# Editing a nanobody against a PqqD family peptide chaperone

The surface this nanobody covers is built mostly from helices and loops, with aromatic and aliphatic side chains lying among acidic ones. It belongs to an HPr-rel-A system PqqD family peptide chaperone from Sedimenticola. All structures and changes in binding described here come from computation, and none has been measured.

Target sequence: MNLNGASLKVSHSAWSLATSGEYHWAQWNDSDEIVLYFTGSGDTFLISYFGYLLLDALKGSPKTAEDLDKLLSASDSIPHDLLPIPKEMIDSHLFHFQKLGLIEL

Starting nanobody: QVQLQESGGGLVQAGGSLRLSCAASGNLSNVFMMGWYRQAPGKEREFVAGILSGGSTAYADSVKGRFTISRDNAKNTVYLQMNSLKPEDTAVYYCAVVKRGPGSLGRLRPYWGQGTQVTVSS

The two are predicted to dock like this:
Amino acid sequence: MNLNGASLKVSHSAWSLATSGEYHWAQWNDSDEIVLYFTGSGDTFLISYFGYLLLDALKGSPKTAEDLDKLLSASDSIPHDLLPIPKEMIDSHLFHFQKLGLIEL
Amino acid sequence: QVQLQESGGGLVQAGGSLRLSCAASGNLSNVFMMGWYRQAPGKEREFVAGILSGGSTAYADSVKGRFTISRDNAKNTVYLQMNSLKPEDTAVYYCAVVKRGPGSLGRLRPYWGQGTQVTVSS
């Protein structure tokens, strides 16, 4: 069996939103956190605002961590004073979301 | 509308330790992150460490394993424990409080402290 991704590095892996459900968002309180209901699992999550920005950026097409960095760095949501976006902040959110079943390779 | 008071900087020998503190006051609603940036002369300001409102942390690669960020929510104070200091850690360290703007697509807004000098001699 040929595995096309055998030499693929983590930074080149493209992430997609999970296809098993839909994402519903609400601001729960006066905090930064966003309430997410995912119909695929029936679970409700509290995610950081940055996590919301990542999931929102994954709508429409698969994106690598590098693609997400470029998109968010160009957006109005993140001011110049906070650039470059810390790589670990992107990577840790993506891996956490994968563990929760919210995103997939 | 956010006031930041940094302390704990100074001169230390390589291999030594320092602990920075940053007390935040004022309007602290919708804080996304409290953290530290640093700027060495002639260089761009760079991220050092941050702690998000939910408690998760992030570190620059250059400080991982040596620096630890922590927070006392009752005091609205963030700390940076800096161990195994190297001359290349010499910089002005700035506390940052980053708030989320209103709505799900609000702009992040940083508030900066005035900075505290850390100097690591060889």

Numbering is sequential along each chain, not by an antibody scheme. Edits are always to the binder, and each mutant is compared with the parent, the best design so far.

## F32V and S104Y

Binder Phe32 in CDR1 rests against target Phe50, while Ser104 in CDR3 only grazes target Tyr49 and Tyr52. Predicted affinity falls sharply, and no reliable binding arrangement emerges. Lost aromatic contact or crowding by the new tyrosine could be responsible.

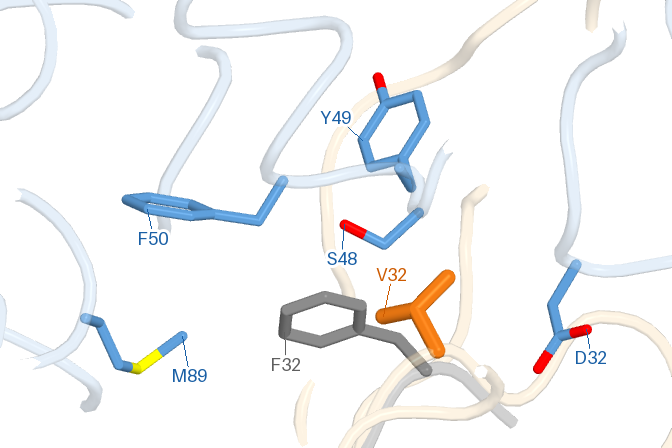
F32V near target Tyr49 and Phe50, with the old side chain gray, the new one orange and target residues blue. Only one of the repeated predictions is pictured each time, with dashes for its possible hydrogen bonds; the description keeps to bonds found in a majority of the models.

## S53R and R100K

Binder Ser53 in CDR2 hydrogen-bonds to target Asp32. Arg100 in CDR3 bonds to the backbone of target Ser31 and Asp32 and lies against Asp32 and Tyr49. The pair brings a steep fall in predicted affinity and leaves the placement uncertain. Adding positive charge near an aspartate is apparently not enough when existing hydrogen-bonding groups are replaced.

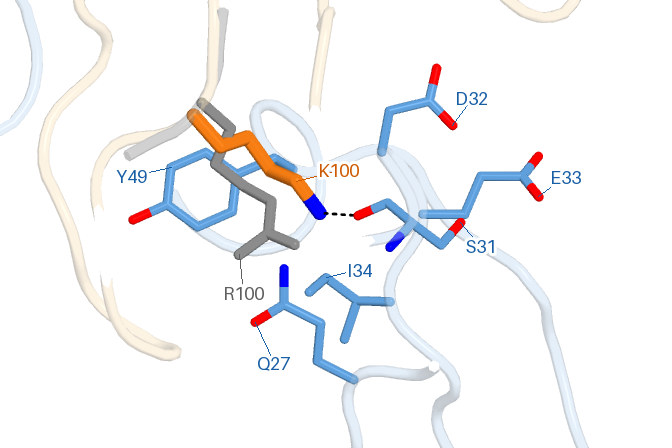
R100K with target Ser31, Asp32 and Tyr49.

## F32N

The binder ring that meets target Phe50 becomes a small polar amide. Predicted affinity falls a long way, with no dependable pose. As with valine, this parent may miss the aromatic contact.

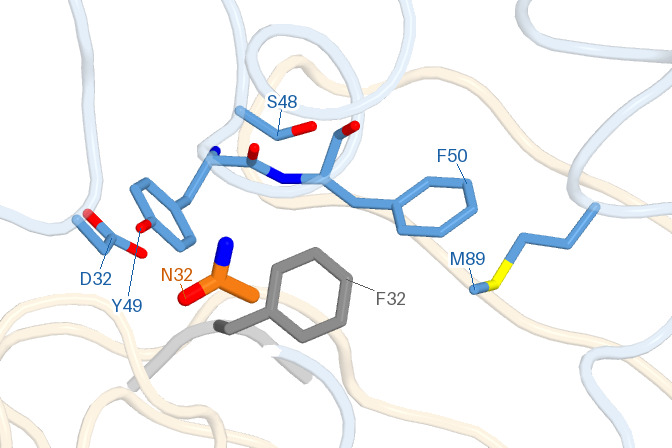
F32N beside target Ser48, Tyr49 and Phe50.

## G106P

Binder Gly106 in CDR3 makes a backbone hydrogen bond to target Tyr49. With proline, predicted affinity falls heavily and the complex is poorly defined. Proline restricts the backbone and lacks an amide hydrogen, which may not suit this parent's loop.

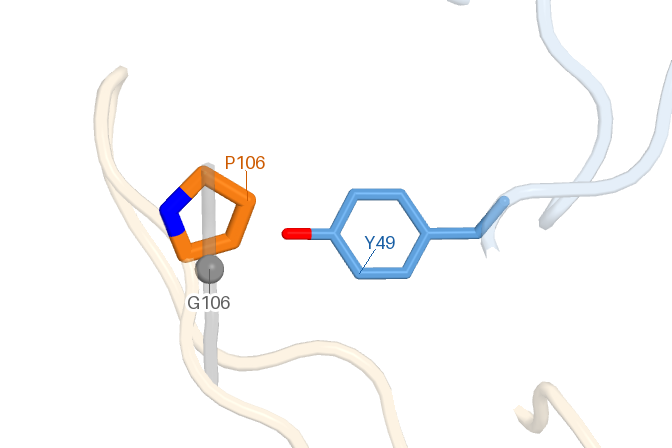
G106P next to target Tyr49.

## L105I and G106N

In CDR3, binder Leu105 contacts target Tyr52, next to Gly106 and its bond to Tyr49. Predicted affinity falls far below the parent's, and the binder finds no settled position. Either edit could disturb the loop's shape.

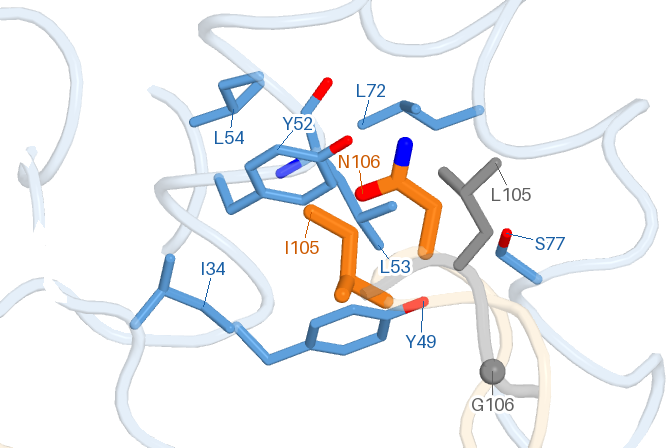
L105I and G106N laid onto the parent's pose, near target Tyr49 and Tyr52.

## G106L and L108V

Gly106 is replaced along with binder Leu108, which touches target Tyr49 and Leu82 and bonds backbone to backbone with Ser77. Predicted affinity falls, and the nanobody docks differently. Leu106 now meets target Phe97 and Leu100, Val108 lies along Thr44 to Leu46, and both form backbone bonds. These contacts seem a poorer substitute for the original site.

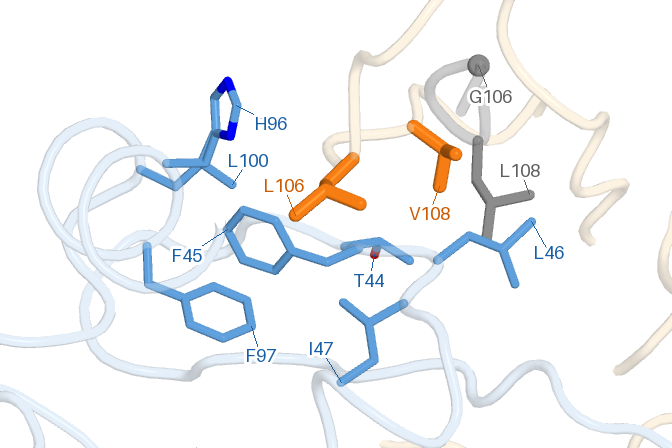
G106L and L108V near target Thr44, Phe45, Leu46, Phe97 and Leu100, with the old binder laid onto the new pose.

## Y59P

The backbone of binder Tyr59 in CDR2 hydrogen-bonds to target Glu88. A large fall in predicted affinity follows, with no trustworthy pose. Proline probably removes a backbone bond that this parent relies on.

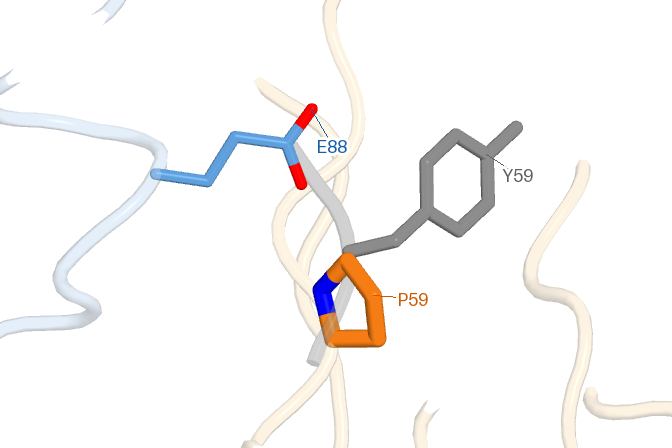
Y59P with target Glu88.

## V31E

Binder Val31 in CDR1 only brushes target Asp32. Predicted affinity falls steeply, leaving the docking unresolved. Repulsion between the two acids is plausible, though so slight a contact explains little.

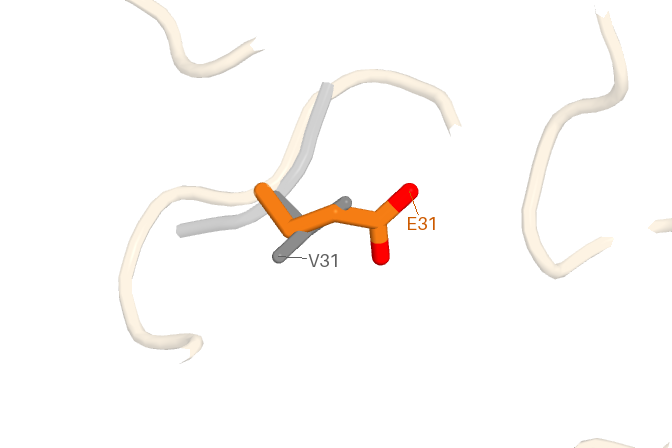
V31E laid onto the parent's pose, with no target residue close enough to draw.

## F32N, R100K, G106P and P110V

Three earlier edits return, at the binder residues touching target Phe50, Asp32 and Tyr49. The fourth replaces CDR3 Pro110, which lies against target Pro79 and Leu82. Predicted affinity rises, and this mutant becomes the parent.

The pose shifts. Binder Asn32 hydrogen-bonds to the backbone of target Tyr49 and Phe50, Lys100 stays against Asp32 and Tyr49, Pro106 makes a backbone bond to Ser77, and Val110 meets Asp81 and Leu82. Binder Asn30 gains a bond to the target's Asp32 backbone, and Met33 reaches Met89. Binder Ser53 loses its bond to Asp32, and Tyr59 and Lys64 lose their links to Glu88.

F32N and G106P each lowered predicted affinity alone, so their value evidently depends on context, probably the shifted pose. No single edit can take the credit.

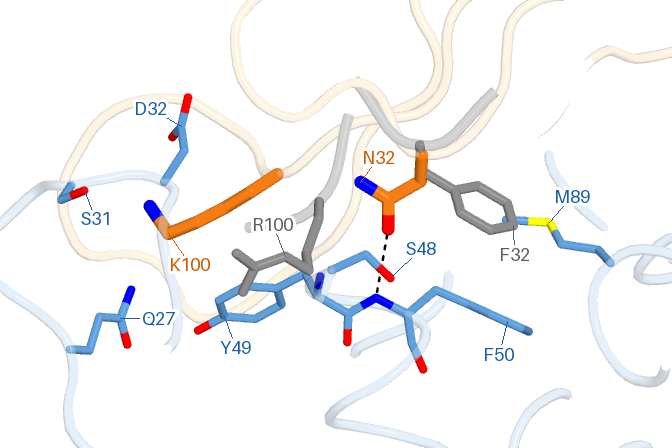
F32N and R100K near target Asp32, Tyr49 and Phe50, with the old binder laid onto the new pose.

## G54D and G101P

Binder Gly54 in CDR2 has no steady contact, and Gly101 in CDR3 just skims target Asp32. The pair raises predicted affinity and is carried forward. Asp54 lies against target His96 and hydrogen-bonds to it, a natural pairing of carboxylate and imidazole. Pro101 remains peripheral but may stiffen the loop, where Lys100 gains a salt bridge to target Asp32. Binder Asn32 and Arg107 also gain contact with Ser48 and Ser77, respectively. Either edit may contribute.

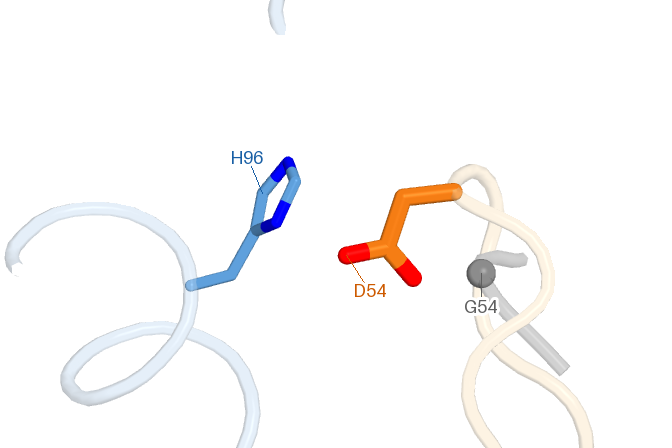
G54D beside target His96.

## V98M and P102Y

In CDR3, binder Val98 sits against target Leu82, and Pro102 lightly touches Asp32. Predicted affinity falls markedly. Met98 reaches target Leu82 and Met89, and Tyr102 contacts Asp30 and Asp32, but binder Phe47 leaves Glu88 and Val110 leaves Asp81. The larger side chains may win local contact at the expense of overall fit.

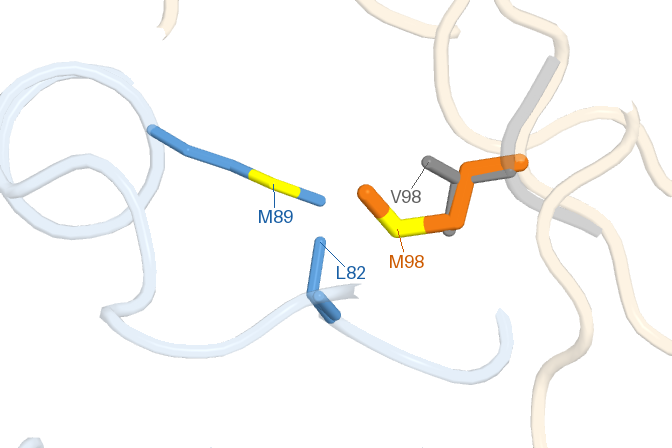
V98M with target Leu82 and Met89.

## Y59P in the current parent

Binder Tyr59 now makes only glancing contact with target Glu88. Predicted affinity rises, making this mutant the parent. Pro59 is equally peripheral, and binder Lys100 loses its salt bridge to Asp32, so contacts do not explain the gain. Proline is probably tolerated now because the backbone bond to Glu88 was already gone.

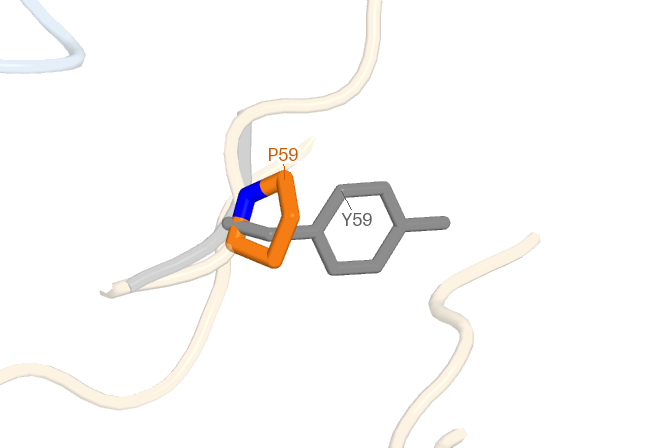
Y59P, with no target residue near enough to draw.

## N30H and L52E

Binder Asn30 in CDR1 bonds to the backbone of target Asp32 and Tyr49, while Leu52 in CDR2 rests on Ser92 and His93. The result is a sharp fall in predicted affinity. His30 only lies against target Asp30. Glu52 hydrogen-bonds to target Ser48 and His93, but binder Asn32 loses contact with Ser48 and Phe50. The new bonds apparently cannot repay the disruption of CDR1.

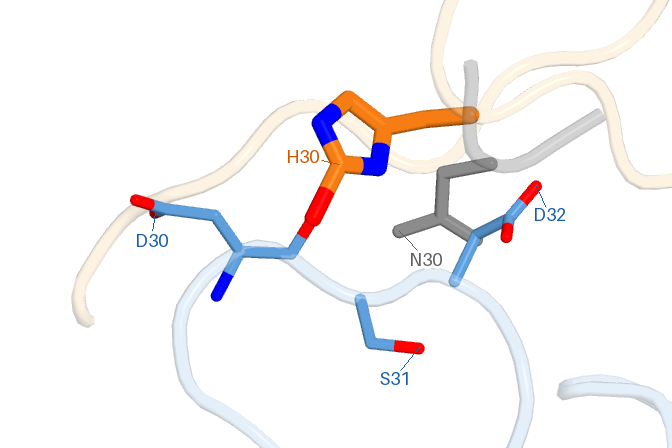
N30H near target Asp30, Ser31 and Asp32, with the old binder laid onto the new pose.

## N32F and V110P

Two starting residues are restored. Binder Asn32 bonds to target Ser48 and the backbone of Tyr49 and Phe50, and Val110 contacts Asp81 and Leu82. Predicted affinity falls drastically, with no credible pose. Both changes may conflict with the shifted arrangement.

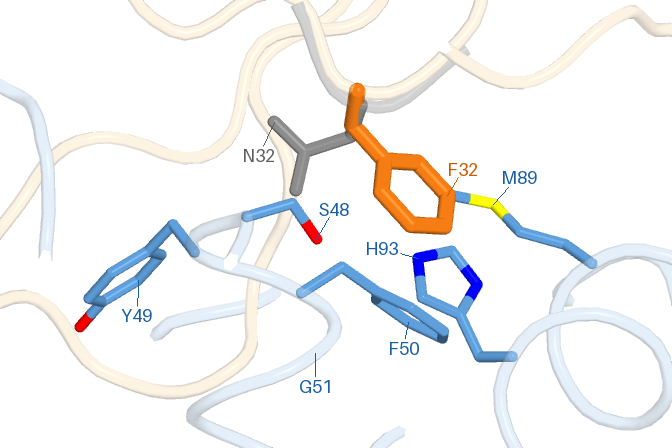
N32F laid onto the parent's pose, near target Ser48, Tyr49 and Phe50.

## N32F

Only binder Asn32, with its bonds to target Ser48, Tyr49 and Phe50, is replaced. Again predicted affinity falls sharply and the placement is uncertain, so this edit alone suffices. Phenylalanine suited the starting design, but here it is probably too bulky, and its ring cannot supply the amide's hydrogen bonds.

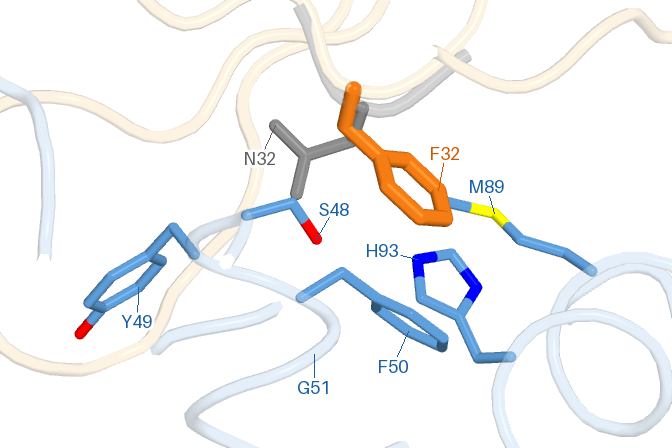
The single edit N32F laid onto the parent's pose, beside target Ser48, Tyr49 and Phe50.

## S29D, N30D, V98P and L108Q

Binder Ser29 and Asn30 both bond to target Asp32. Val98 contacts target Leu82 and Met89, while Leu108 nestles against Tyr49, Phe50 and Pro79. Predicted affinity falls severely, and no convincing complex appears. Two acids beside Asp32, a constrained backbone and a polar group in a hydrophobic patch are all plausible causes.

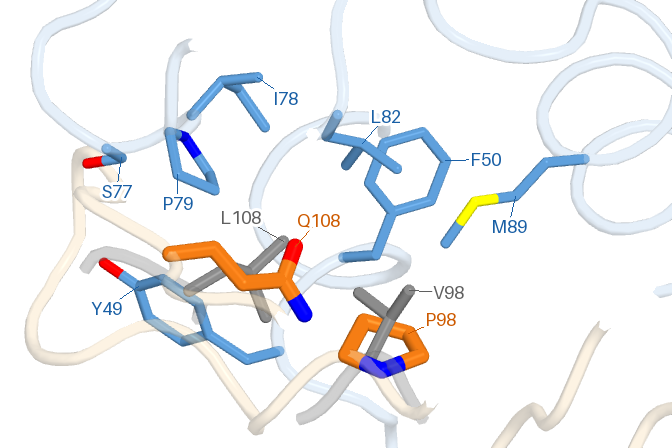
V98P and L108Q laid onto the parent's pose, near target Tyr49, Phe50, Pro79, Leu82 and Met89.

## What this target wants from a binder

The best design carries F32N, G54D, Y59P, R100K, G101P, G106P and P110V. Its predicted affinity is far above the starting design's, and its interface is modelled with confidence.

Final sequence: QVQLQESGGGLVQAGGSLRLSCAASGNLSNVNMMGWYRQAPGKEREFVAGILSDGSTAPADSVKGRFTISRDNAKNTVYLQMNSLKPEDTAVYYCAVVKKPPGSLPRLRVYWGQGTQVTVSS

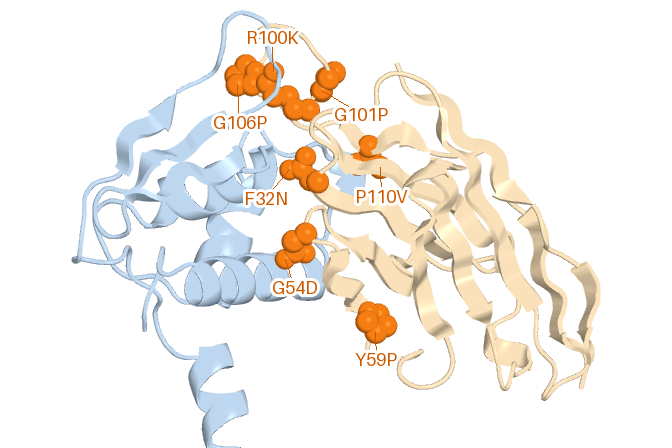
The final complex, with the target pale blue, the binder pale orange and the side chains that differ from the start as orange spheres.

The predictions favor small, neutral hydrogen-bonding side chains in CDR1. Binder Ser29 and Asn30 engage target Asp32, and Asn32, the best-supported choice, bonds along target Ser48 to Phe50. In CDR2, they favor leucine at 52 against target Ser92 and His93, and aspartate at 54 facing His96.

In CDR3, the preference is for aliphatic side chains at 98, 108 and 110, covering target Tyr49, Phe50, Pro79, Leu82 and Met89. Binder residues 106 to 108 use their backbone to bond with target Tyr49, Asp76 and Ser77, and framework Trp112 adds a bond to Asp81.

The predictions argue against an aromatic ring at binder position 32 in this pose and, less firmly, against acids near target Asp32, extra bulk at 98 and 102, or a polar residue at 108. They favor proline at 59 and 106 only in the company of other edits, so each substitution has to be judged in the design that carries it.